User: What is the target here, and where on it does the binder sit? The sequence I have for the target is MSEMSENLRKMGLFSIGVISLTKEKVEELSKEMIKRGEITQEEGRKFVQDILKEKERQVKDIEKQVNEKVNDFIKKSGVVTKKDIQALEKKIDELEKKLS
The 76-residue minibinder we start from is SSRIDIAAKILRLLAPGLSPEEARQIVEEAVRAGSADEKSAEEIMERVKPKAGDLSPEIRRFLENLFMRYLRIAKQ

Expert: The target is a polyhydroxyalkanoate synthesis regulator from an unclassified member of Candidatus Methanoperedenaceae, and the sequence may be only one domain of it. The site is formed by two helices and the loop between them. The first helix offers Val59, Glu63, Val66, Asn67, Val70, Asn71, Phe73 and Ile74; the loop, Gly78, Val80 and Thr81; the second helix runs from Lys82 to Leu99, mixing greasy residues such as Ile85, Leu88, Ile92 and Leu95 with acidic Glu89, Asp93 and Glu96. The binder's helix 1 lies mainly along the first, and its helix 4 along the second. Structures and outcomes alike are computed, and nothing here has been measured.

User: For the first round, should the p.Ile6Trp variant bind the target worse than the parent sequence?

Expert: Yes, it is predicted to bind far worse, so Ile6 stays. In the parent sequence, this helix 1 residue packs against the target's Asn67. With tryptophan there, the model no longer places the complex reliably, so there are no new contacts to compare. The likely problem is size: the indole is much bulkier than the isoleucine side chain it replaces.

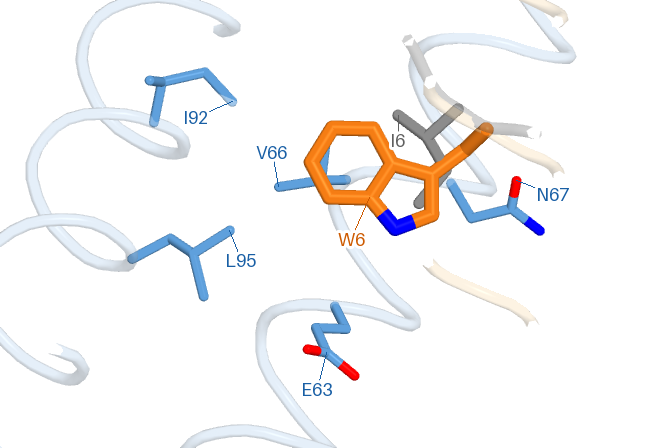
Binder mutation p.Ile6Trp, with the old side chain in gray, the new one in orange and target residues Glu63, Val66, Asn67, Ile92 and Leu95 in blue. Here and below, any dashes link polar atoms that lie close in one sampled model; the text goes by what most predictions agree on, which may be fewer bonds.

User: Does p.Leu13Gln strengthen the binding?

Expert: No, predicted binding gets weaker, and the mutation is dropped. Leu13, further along helix 1, packs on the target's Phe73 and Ile74. Gln13 keeps only the Ile74 contact, although the binder's Leu63 now reaches Phe73. A polar amide is probably a poor substitute for a greasy side chain between two hydrophobic residues.

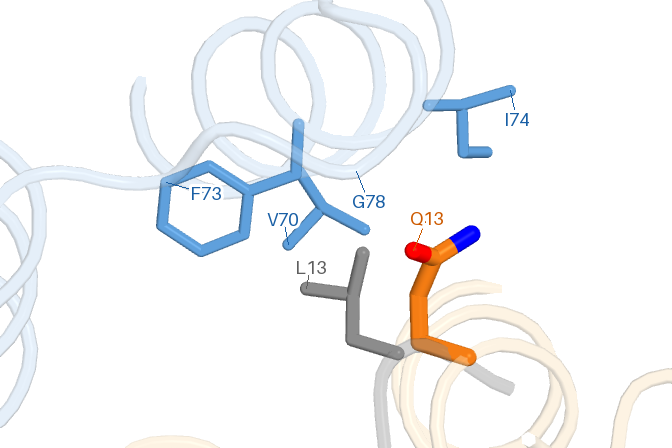
Binder mutation p.Leu13Gln near target residues Val70, Phe73, Ile74 and Gly78.

User: Identify the impact of p.Arg12Met/p.Ala41Val on binding strength.

Expert: Predicted binding strength increases, and both mutations join the parent sequence. Arg12 on helix 1 has no lasting target contact beforehand; Met12 just grazes Ile74. Position 41, on helix 3, is away from the target with either residue. An uncharged, flexible methionine may suit the greasy edge near Ile74 better than arginine does, but that contact is too slight to explain the gain. The two changes were made together, so neither can claim it.

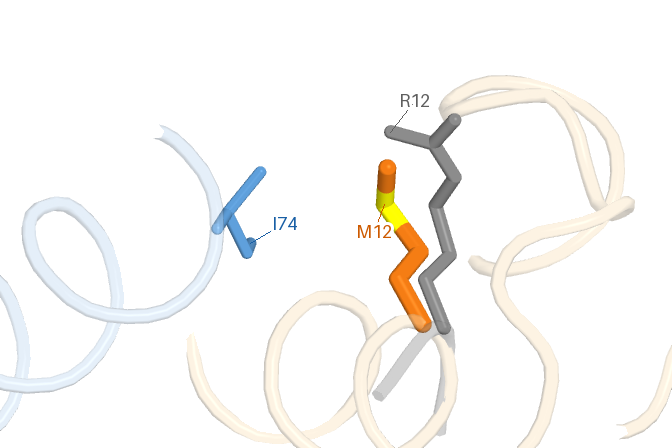
Binder mutation p.Arg12Met beside target residue Ile74.

User: With Met12 and Val41 now in place, should p.Phe62Ile/p.Arg69Lys bind worse than the parent sequence?

Expert: No, it is predicted to bind about as well, and the parent sequence is kept. Both positions are on helix 4. Ile62 packs on the target's Ile85 just as Phe62 does. Arg69 forms salt bridges with Glu89, Asp93 and Glu96 and packs on Ile92; Lys69 keeps the bridge to Asp93 and packs on Ile92 and Glu96. Each swap preserves the basic character, greasy or positive, which probably accounts for the tie.

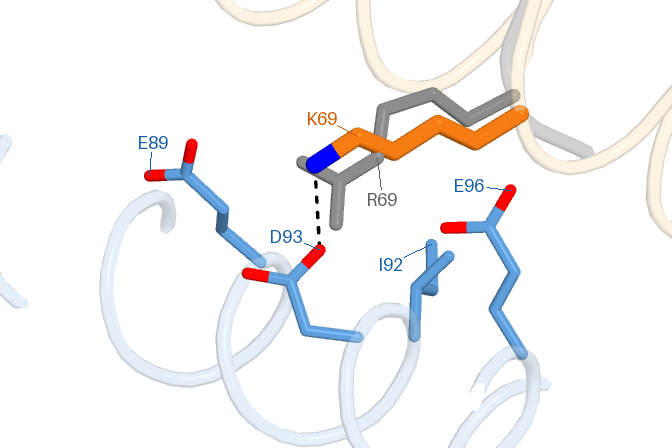
Binder mutation p.Arg69Lys facing target residues Glu89, Ile92, Asp93 and Glu96.

User: Does p.Arg3Ser/p.Lys9Ser strengthen the binding?

Expert: No, predicted binding becomes far weaker, and neither serine is kept. Both residues are on helix 1. Arg3 forms a salt bridge with the target's Glu63 and packs on it and on Leu99. Lys9 hydrogen-bonds to Asn67 and Asn71 and lies against Val70, Asn71 and Ile74. The double variant has no dependable modelled complex. Serine is short and uncharged, so it likely cannot replace either long, positive side chain, but the pair doesn't show which loss matters more.

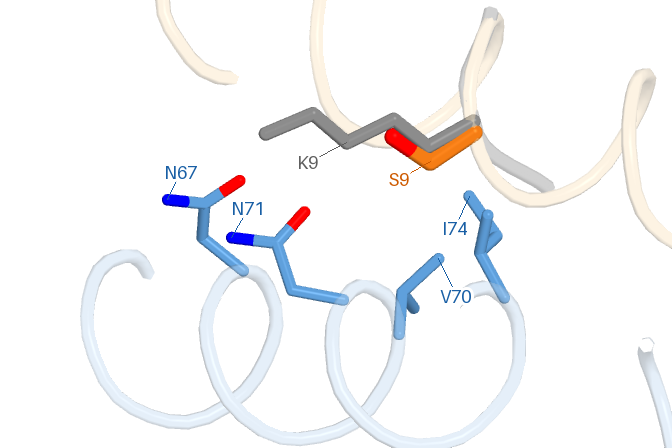
Binder mutation p.Lys9Ser, laid onto the earlier design's pose, with target residues Asn67, Val70, Asn71 and Ile74.

User: Identify the impact of p.Phe62Tyr/p.Arg69Leu on binding strength.

Expert: Predicted binding strength drops sharply, and the parent sequence stands. Phe62 packs on the target's Ile85, while Arg69 bridges to Glu89, Asp93 and Glu96. The model gives no trustworthy placement for the variant. Leu69 carries no charge to answer those three acids, a plausible cause, but Tyr62 also adds a polar hydroxyl near Ile85, and the two effects aren't separated.

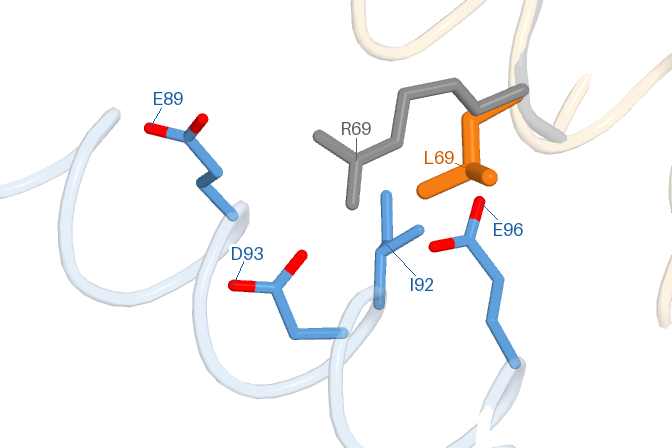
Binder mutation p.Arg69Leu, laid onto the earlier design's pose, with target residues Glu89, Ile92, Asp93 and Glu96.

User: Should the p.Lys39Glu variant bind worse than the parent sequence?

Expert: No, it is predicted to bind about the same, and Lys39 remains. This helix 3 position has no lasting contact with the target, whether lysine or glutamate is there. Reversing a charge so far from the interface probably gives the target little to respond to.

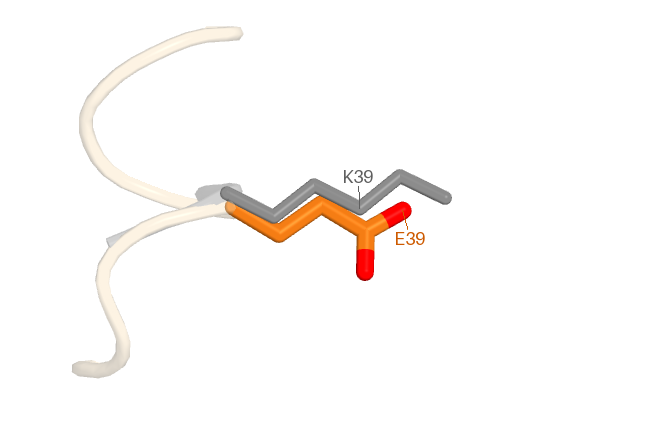
Binder mutation p.Lys39Glu on helix 3, with no target residue close enough to be drawn.

User: Does p.Leu66Phe strengthen the binding?

Expert: No, predicted binding is far weaker, and Leu66 is retained. On helix 4, Leu66 touches four target residues: Ile85, Leu88, Glu89 and Ile92. With Phe66, the model can't settle on a reliable complex. Phenylalanine is greasy too, so hydrophobicity alone isn't enough here; its larger, rigid ring is the likelier difficulty.

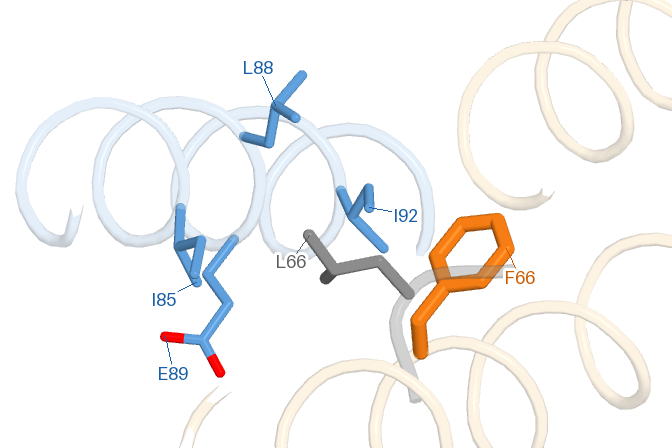
Binder mutation p.Leu66Phe among target residues Ile85, Leu88, Glu89 and Ile92.

User: Identify the impact of p.Arg3Pro/p.Arg69Trp on binding strength.

Expert: Predicted binding strength falls heavily, and both arginines stay. Arg3 pairs with the target's Glu63 from helix 1; Arg69 pairs with Glu89, Asp93 and Glu96 from helix 4. The variant's pose is too uncertain to read. Both replacements remove a positive charge that faces acidic residues, and proline also tends to disturb helices. The round can't divide the blame between them.

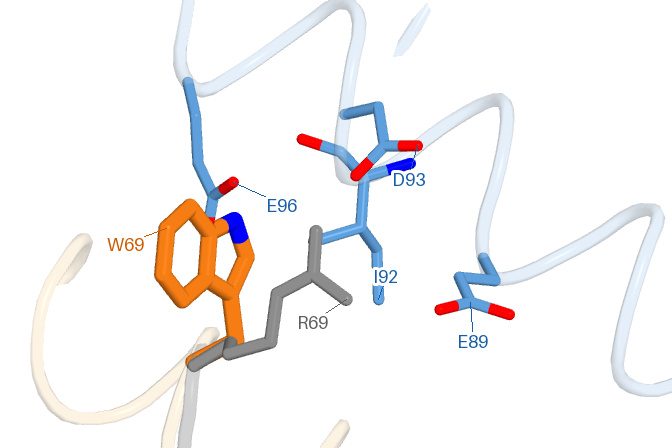
Binder mutation p.Arg69Trp, laid onto the earlier design's pose, with target residues Glu89, Ile92, Asp93 and Glu96.

User: Should p.Ser2Gln/p.Leu63Ala bind worse than the parent sequence?

Expert: No, it is predicted to perform about the same, and the parent sequence is unchanged. Ser2, at the start of helix 1, lightly touches the target's Glu63; the longer Gln2 lightly touches Glu63, Lys64 and Asn67. On helix 4, Leu63 packs on Ile85, while the smaller Ala63 only skims it. Elsewhere, the binder's Ile59 gains Thr81 and Leu13 loses Ile74. These small gains and losses may offset one another, though the contacts can't prove it.

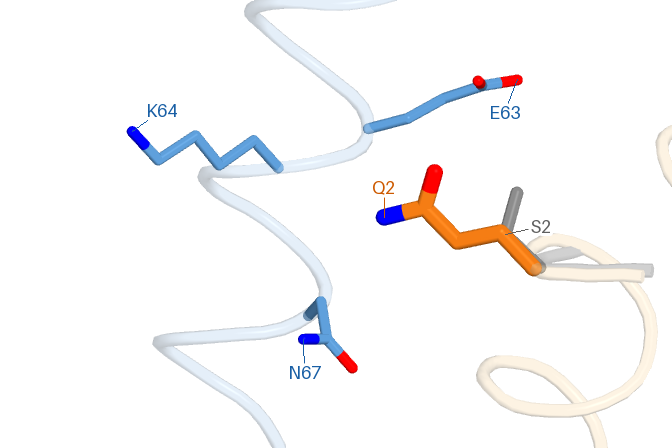
Binder mutation p.Ser2Gln near target residues Glu63, Lys64 and Asn67.

User: Does p.Ile6Met/p.Glu58Asp strengthen the binding?

Expert: No, predicted binding is far weaker, and neither mutation is adopted. Ile6 packs on the target's Glu63 and Asn67 from helix 1. Glu58, on helix 4, packs on Lys82 and forms a salt bridge with it. No dependable pose emerges for the double variant. Methionine is longer and more flexible than isoleucine, while aspartate keeps the charge on a shorter side chain. From this round alone, either could be responsible.

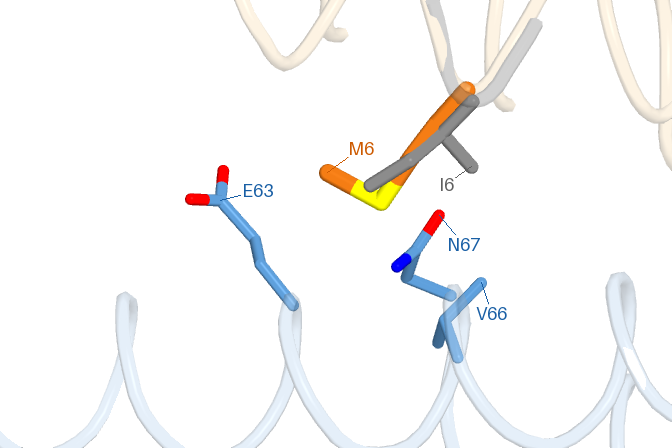
Binder mutation p.Ile6Met near target residues Glu63, Val66 and Asn67.

User: Then take p.Glu58Asp alone. What is its impact on binding strength?

Expert: Predicted binding strength is essentially unaffected, and Glu58 stays in the parent sequence. Asp58 loses the contact and salt bridge with the target's Lys82, probably because its side chain is shorter, yet the prediction hardly moves. That bridge therefore seems dispensable. It also points to p.Ile6Met as the main source of the previous round's loss, either by itself or in combination with Asp58.

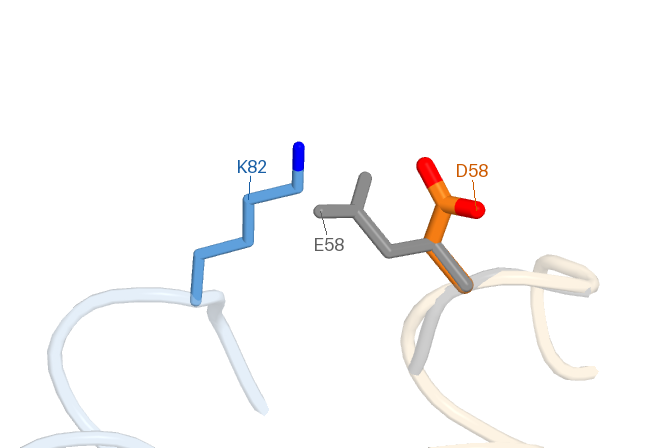
Binder mutation p.Glu58Asp beside target residue Lys82.

User: Should the p.Arg3Tyr variant bind worse than the parent sequence?

Expert: Yes, it is predicted to bind far worse, so Arg3 is kept. The arginine's salt bridge with the target's Glu63 and its packing on Glu63 and Leu99 have no readable counterpart, because the variant's complex isn't modelled with confidence. Tyrosine is large enough to make contacts but has no positive charge to pair with Glu63, which is the likely shortfall. This time, position 3 is tested alone.

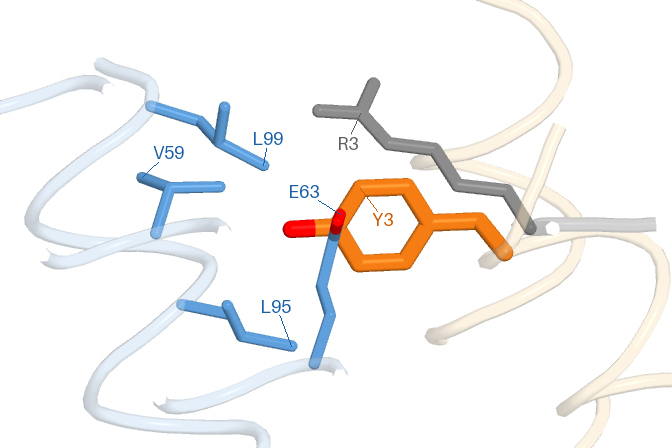
Binder mutation p.Arg3Tyr, laid onto the earlier design's pose, with target residues Val59, Glu63, Leu95 and Leu99.

User: Does p.Ile73Val strengthen the binding?

Expert: No, predicted binding weakens greatly, and Ile73 remains. Near the end of helix 4, Ile73 packs on the target's Leu95, Glu96 and Leu99. Val73 is just one carbon smaller, yet the model loses its confident placement. Less greasy surface may contribute, but so small a trim doesn't readily explain so large a drop.

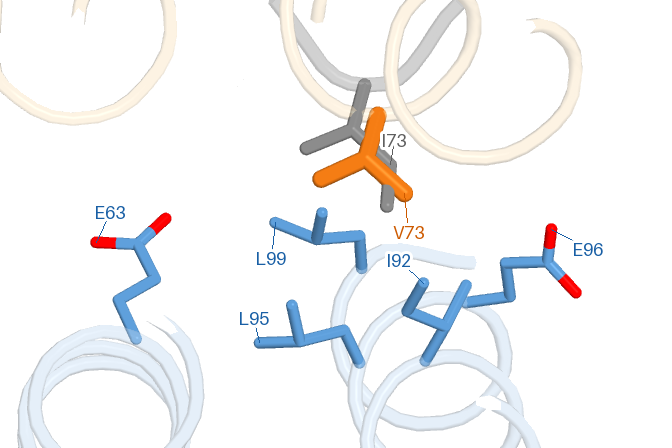
Binder mutation p.Ile73Val near target residues Glu63, Ile92, Leu95, Glu96 and Leu99.

User: Identify the impact of p.Phe62Met on binding strength.

Expert: Predicted binding strength increases, and Met62 enters the parent sequence. Phe62 packs on the target's Ile85; Met62 keeps that contact and adds Lys82. Methionine's long, flexible, greasy chain probably lets it lie against both. As a single mutation, it earns the predicted gain itself.

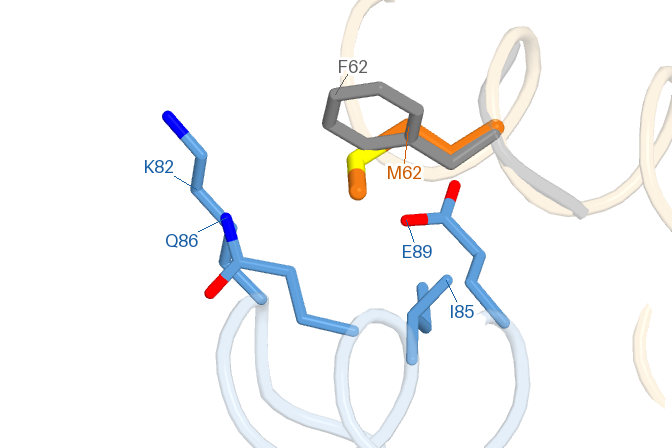
Binder mutation p.Phe62Met near target residues Lys82, Ile85, Gln86 and Glu89.

User: With Met62 included, should p.Lys9Tyr/p.Arg69Ile bind worse than the parent sequence?

Expert: Yes, it is predicted to bind far worse, and both mutations are rejected. Lys9 hydrogen-bonds to the target's Asn67 and Asn71; Arg69 now bridges to Asp93 and Glu96 while packing on Ile92. The variant yields no reliable complex. Both swaps remove a positive charge, and Ile69 can't pair with the acids, but the separate contributions remain unknown.

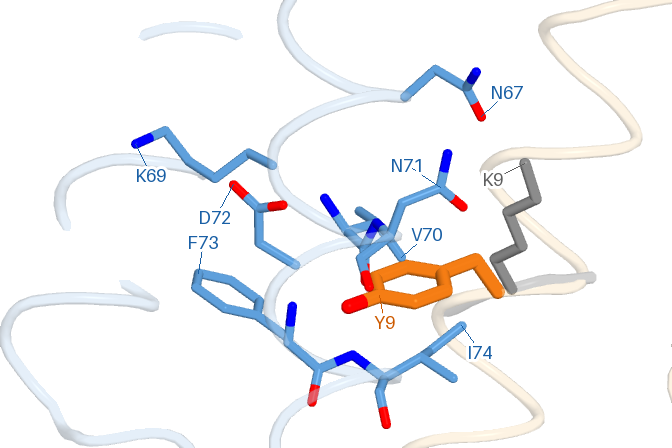
Binder mutation p.Lys9Tyr, laid onto the earlier design's pose, with target residues Asn67, Lys69, Val70, Asn71, Asp72, Phe73 and Ile74.

User: Which design comes out best overall, and what does this target want from a binder?

Expert: The best is the starting design with p.Arg12Met/p.Ala41Val/p.Phe62Met, predicted to bind far better than the start. Its sequence is SSRIDIAAKILMLLAPGLSPEEARQIVEEAVRAGSADEKSVEEIMERVKPKAGDLSPEIRRMLENLFMRYLRIAKQ

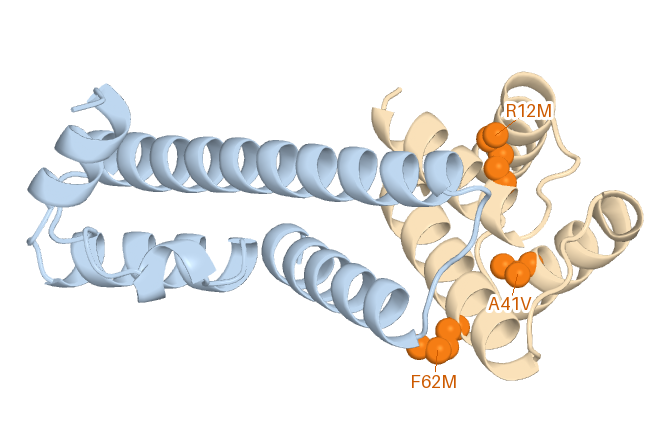
The whole final complex, with the target in pale blue, the binder in pale orange and the side chains that differ from the start as orange spheres.

Expert: The predictions favor a greasy core flanked by positive charge. On helix 4, Leu66 and Ile73 are best left alone: even phenylalanine at 66 or valine at 73 is costly. On helix 1, keep Ile6, since tryptophan fails and methionine probably does too, and keep position 13 greasy. Position 62 favors a flexible, greasy methionine; isoleucine looks tolerable, though it was tested only alongside Lys69.

Arginine at position 3 suits the target's Glu63. Position 69 should stay positive to face Asp93 and Glu96: lysine appears acceptable, while every uncharged replacement accompanies a large loss, always with a second mutation. Lys9 also looks worth keeping, with the same caveat.

Glu58 can shorten to aspartate, and Lys39 can change without a clear penalty. Avoid bulky rings at positions 6 and 66, and avoid giving up positive charge opposite the target's acids. The benefit of Met12 with Val41 is predicted only for the pair.